# A helical minibinder on a Bacillus tetratricopeptide repeat protein

The target is a tetratricopeptide repeat protein from Bacillus, or possibly one domain of it: MKEYDKAAEYIEQAVSLYENDKSDLLPHPLFTLTQIYFKMKDIEKAFIIYKKGIEKAQAINDDVLVAEFNYLKALYIDSIDKRTVFRTFSVLKDNVMYPDLEELALDTANYCKEIGQFENSTTFFDVMVDARIQIQRGECLYEI

The starting design is a 75-residue minibinder: MNEKELEQSGKDIRALITKTHAASKQFKEKPKRNWASYLPRKLFALLAKIDDYTAEGAAAELDRIDRTLQPIQNS

This is the structural model for those sequences.
């Protein structure tokens, strides 16, 4: 998809800058880039970026981001290891990260649908809806 | 968006990502941490799709995000 190709290009530019600066921000765009390559079905590139990303997340002791990288491997490499997926979702809930949970749950539901696992797709769609409800109940945005 | 506007918008997005990341490391409370976790993901998503925006649209979105971040940083 050209949409994903352009997305990867912009995120790779950010990764290059953060690598040169040795920024502890680096694992964040690596997570995004890993997701993009899995969605493009470029498993080889995705795994290379995954390995770099989780190593950097561990080096900065970002336990949430490590859990999120574990989720990517569980979903795309380990044949939807649901135990690990739900463990990551629990970490997100414990940190009140419902926007991230909503996005990951939707991605999970869509992937399950794509590969014909419709019961799992429904389960993860329900997780996404529950996260949206929490956002609406707890959202407090400041406007000018 | 022309090439000059695209370059500037990309710089502005990356600056806000850096600001948001620095702020997220200071937060101790759950509501503020919610925003800290959410904003970098949203900003990288914006960067990934920056060609879909006009320069004015991208600037408006960045301004909205920056405004929501400032009260969180000040409390």

The site includes a largely hydrophobic pocket, lined by target I11, A14, Y18, H28 and P29, which receives F44 from the binder's second helix. Further along that helix, D51 meets target K6 and Y10; in the other direction, R41 pairs with target E68 and Y38 lies against target P99. The binder's first helix covers target L17 and L25.

All structures and binding outcomes here are predicted, not measured. Each candidate is made from, and compared with, the parent sequence, meaning the best design so far.

## The first helix

With R14->Y + T18->E, predicted binding is much stronger, and both replacements enter the parent sequence. The arginine touches only target L17, whereas the tyrosine spreads over target A14, L17 and Y18, a patch that plausibly suits a flat ring. Position 18 makes only glancing contact before and after. The binder also shifts, pairing its K30 and K42 with target D63 and E103, and neither replacement can be credited alone.

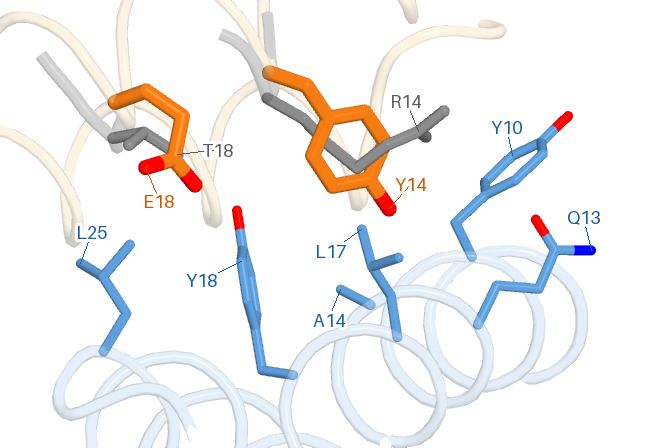
R14->Y + T18->E beside target A14, L17, Y18 and L25, with old side chains gray, new ones orange and target residues blue. Only one of the repeated predictions is pictured each time, with dashes for its possible hydrogen bonds; the text goes by what most predictions agree on, which may be fewer bonds.

L6->Q weakens predicted binding. The leucine grazes target Y10 and the glutamine grazes target E3, too little to explain the result directly. The binder moves, however, taking its Y14 off target L17 and Y18 and its I17 off target L25.

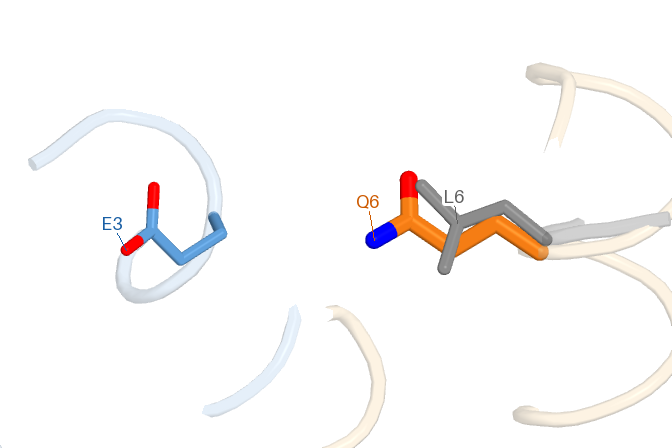
L6->Q near target E3, with the old binder laid onto the new pose.

## The central pocket and the target's C-terminal side

F44->Y + I72->L leaves predicted binding about the same, and the parent sequence stands. The tyrosine keeps most of the pocket contacts, trading target Y18 for T32, while the leucine reaches target Y142. The pocket appears to tolerate a hydroxyl on the ring.

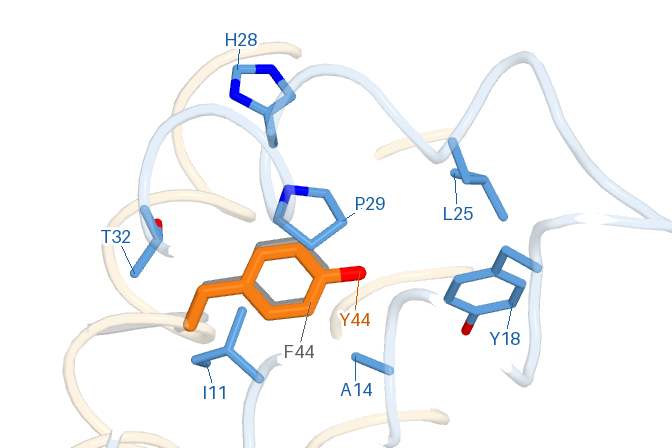
F44->Y among target I11, A14, Y18, H28, P29 and T32.

The modelled interface improves with P71->A, which is carried forward. The proline has no stable contact and the alanine merely brushes target Y142, so the benefit may come from a more regular third helix. Elsewhere, binder K25 pairs with target D24, and binder Y38 moves from target H28, D62 and V64 toward D100.

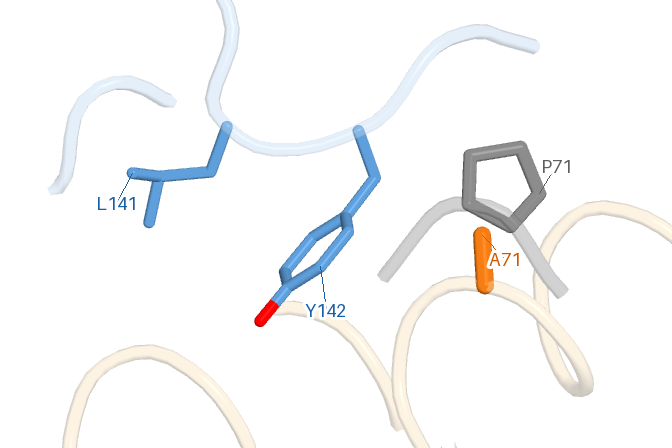
P71->A near target L141 and Y142.

For H21->L + F44->K, predicted binding is far weaker. The complex has no reliable placement, so new contacts cannot be read. Leucine cannot reproduce the histidine's hydrogen bond to target D24, and burying a lysine in the pocket is probably costly.

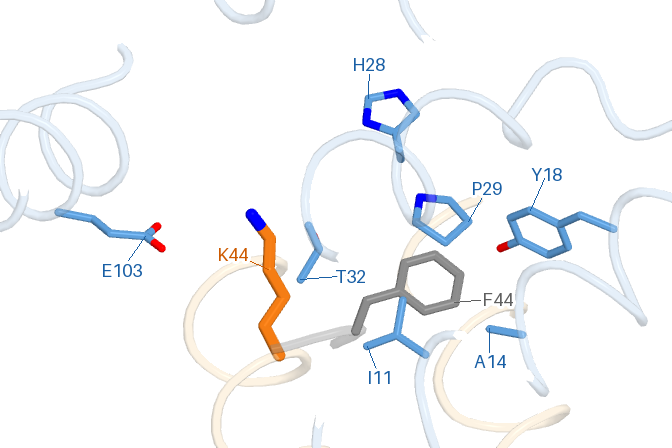
F44->K with target I11, A14, Y18, H28 and P29.

Y38->R + I72->V makes little difference to the modelled interface and is not retained. The tyrosine lies against target M97, P99, D100 and I144; the arginine keeps M97 and forms salt bridges with target E68 and D100, perhaps offsetting the lost packing. Valine touches target Y142 as isoleucine does.

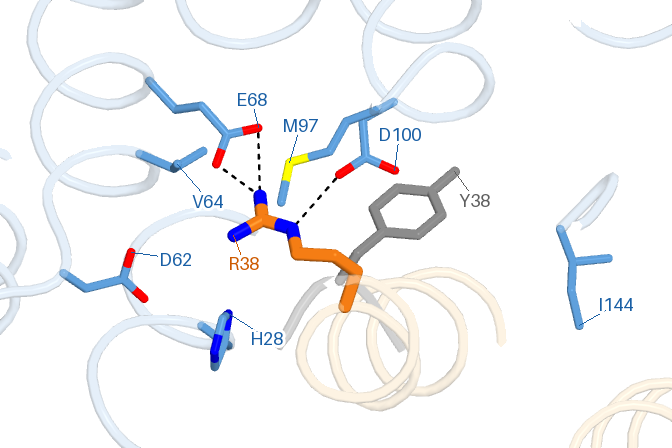
Y38->R beside target E68, M97, D100 and I144.

The modelled interface deteriorates sharply under F44->I + D52->G. Of the ring's partners, isoleucine retains only target I11 and T32, and the binder shifts, suggesting an underfilled pocket. Position 52 has no lasting contact in either form, though glycine may loosen the helix.

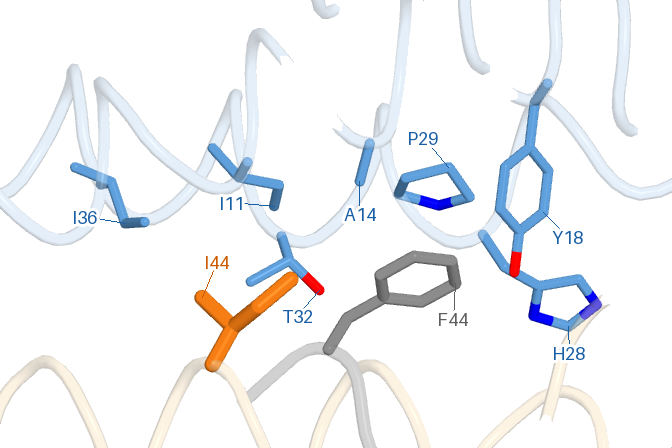
F44->I among target I11, A14, Y18, H28, P29 and T32.

I17->L + I72->A gives much weaker predicted binding. Position 17 gives up target L25 and only skims target A14 and Y18, while the short alanine loses target Y142. The changed branching, the lost bulk or both may account for the altered pose.

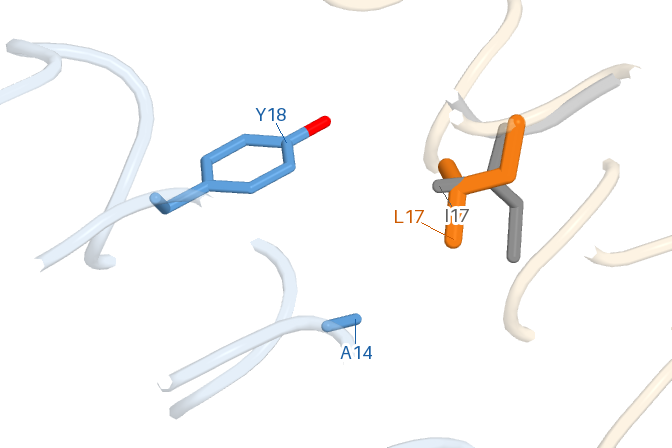
I17->L near target A14 and Y18, with the old binder superposed on the new pose.

## The pocket and the edge around target Y10

Predicted binding is weaker with A48->L + D51->I. The alanine fits against target A7 and I11, but in a displaced pose the leucine meets target Y4, Q35, I36 and K39, perhaps for lack of room. Position 51 exchanges its hydrogen bond to target Y10 for contact with the acidic target E3, an unpromising partner for isoleucine.

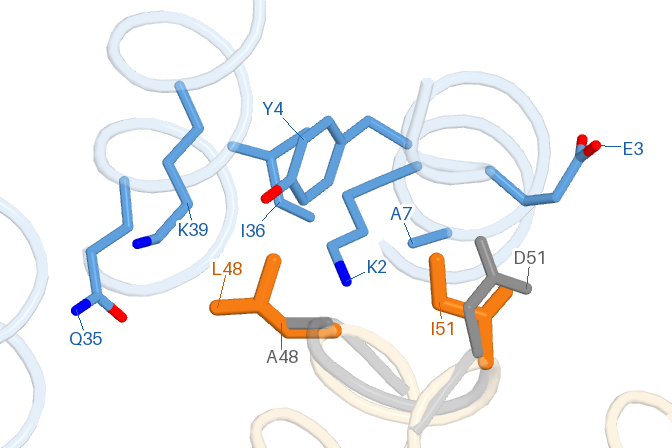
A48->L + D51->I near target E3, Y4, A7 and I36, with the old binder laid onto the new pose.

With F44->Y + D51->M, the modelled interface deteriorates greatly. The tyrosine stays in the pocket and hydrogen-bonds to target Y18, but the methionine leaves target Y10 for E3 and the binder slides. Since the earlier candidate carrying F44->Y holds level, loss of the aspartate is the likelier cause.

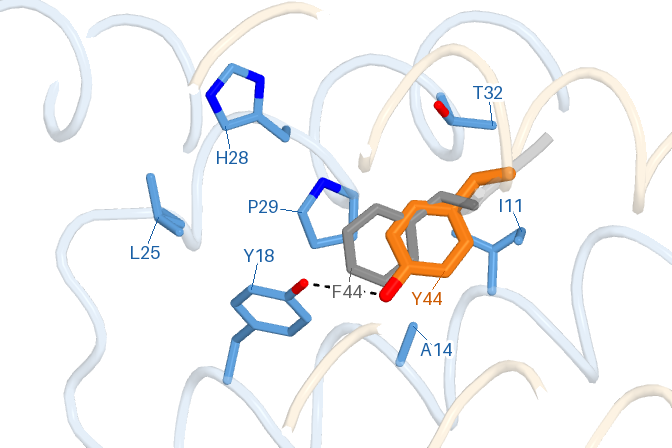
F44->Y surrounded by target I11, A14, Y18, P29 and T32.

K49->N has no appreciable effect on predicted binding and is not kept. Neither side chain engages the target consistently, so this charge seems dispensable.

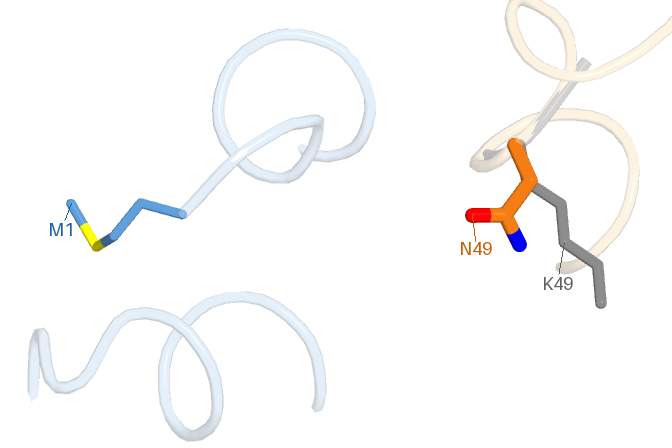
K49->N with target M1.

Predicted binding is far weaker for D51->W + I72->M. Tryptophan lies against target K2, E3 and K6 without the aspartate's bond to target Y10, and methionine fails to hold target Y142. Either loss could contribute to a shift that pulls binder Y14 from its patch.

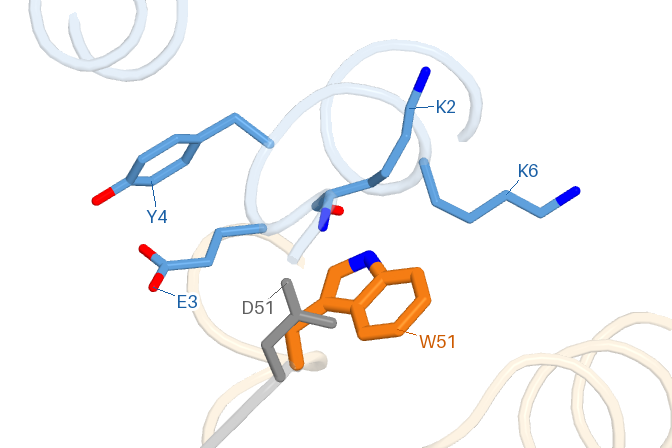
D51->W near target K2, E3 and K6, with the old binder overlaid on the new pose.

H21->L + D51->L makes the modelled interface deteriorate severely. Position 21 moves from target D24 and L25 to target L17, Y18 and D21, and position 51 from target Y10 to E3. Each leucine removes a hydrogen bond, and such directional contacts may help keep the helices in register.

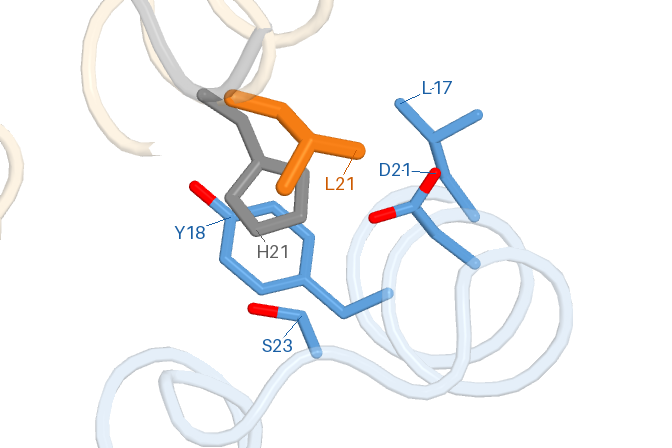
H21->L near target L17, Y18 and D21, with the old binder laid onto the new pose.

The candidate P31->M + F44->V has much weaker predicted binding. Valine, like isoleucine, reaches only target I11 and T32, again suggesting that a small branched group cannot stand in for the ring. Position 31 stays marginal as the binder moves, brushing target L25 instead of L141.

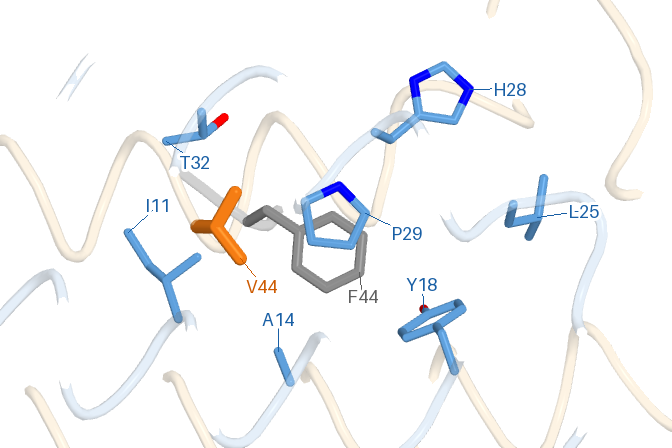
F44->V among target I11, A14, Y18, H28, P29 and T32.

## The flanks at target L25 and Y142

Y14->F + A71->L weakens predicted binding. Phenylalanine covers the same target A14, L17 and Y18 as tyrosine, and position 71 just grazes target L141 in place of Y142. These local contacts leave the result unexplained, although binder W35 also loses target M97 and P99.

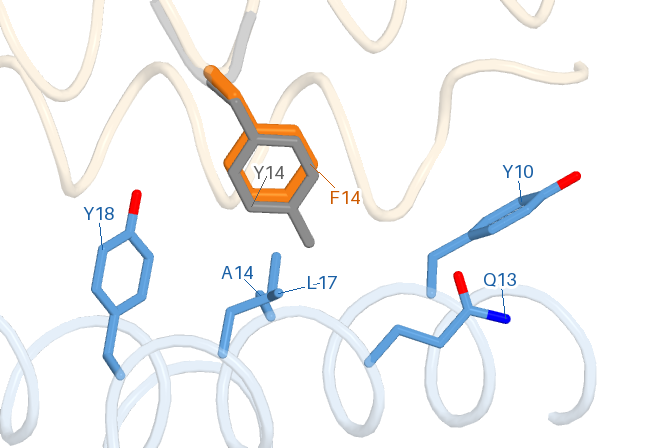
Y14->F beside target A14, L17 and Y18.

With P31->H + P40->I the modelled interface improves, and both replacements join the parent sequence. Where P31 scarcely reaches target L141, histidine rests on target L141 and Y142 and hydrogen-bonds to the latter. Isoleucine keeps the contact of P40 with target L25 and adds target H28, while binder S37 gains hydrogen bonds to target H28 and D62. Longer reach and a helix relieved of prolines may both help, but the two replacements are not tested apart.

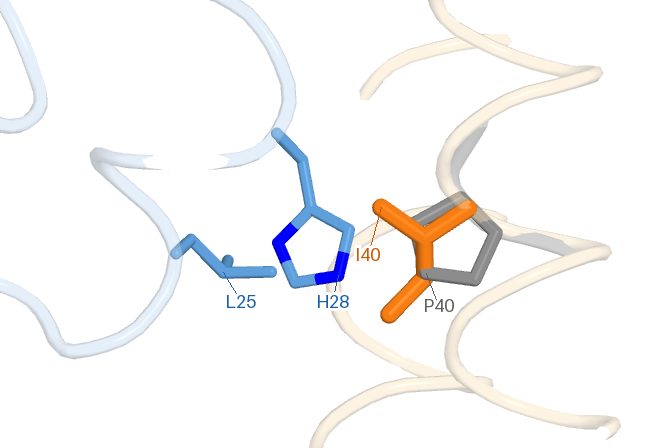
P40->I next to target L25 and H28.

Predicted binding is essentially unchanged by H21->Y + A71->V, so the parent sequence stays. Tyrosine adds target K22 and D24 to the histidine's contact with target L25, and valine settles against target Y142. Losses elsewhere, including the salt bridge from binder D51 to target K6, may cancel these gains.

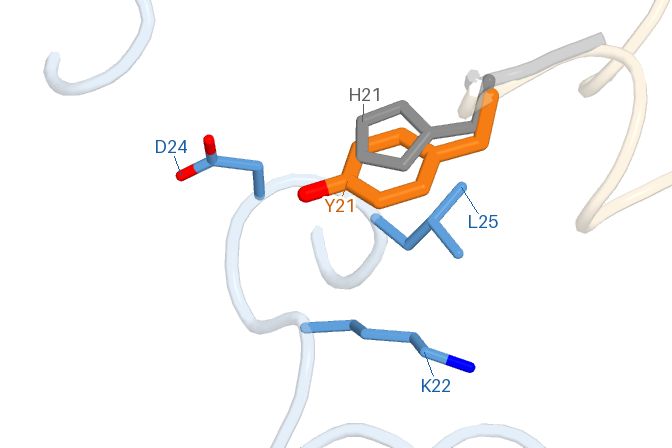
H21->Y beside target K22, D24 and L25.

## The whole interface

The best design carries R14->Y + T18->E + P31->H + P40->I + P71->A. Its interface is modelled with confidence, and its predicted binding is much stronger than that of the start.

Its sequence is: MNEKELEQSGKDIYALIEKTHAASKQFKEKHKRNWASYLIRKLFALLAKIDDYTAEGAAAELDRIDRTLQAIQNS

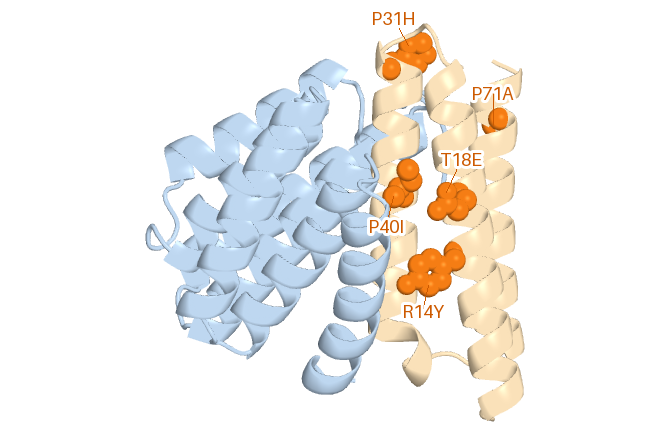
The final complex, with the target pale blue, the binder pale orange and side chains that differ from the start as orange spheres.

The predictions favor an aromatic ring at binder position 44 to fill the pocket, aspartate at 51 to meet target K6 and Y10, and a small residue at 48. On the binder's first helix they favor Y14 over target A14, L17 and Y18, with I17 and a polar ring at 21 against target L25. Binder H31 and I40 extend the second helix's contacts, and a branched aliphatic residue at 72 suits target Y142. Binder K30, R41 and K42 face target carboxylates, though none is varied here.

The predictions disfavor candidates with lysine or a small branched residue at binder position 44, a hydrophobic residue at 51, leucine at 17 or 21, or glutamine at 6. They also prefer helices free of proline at 31, 40 and 71. Most of these preferences are inferred from paired replacements, and those at 44 and 51 recur most often.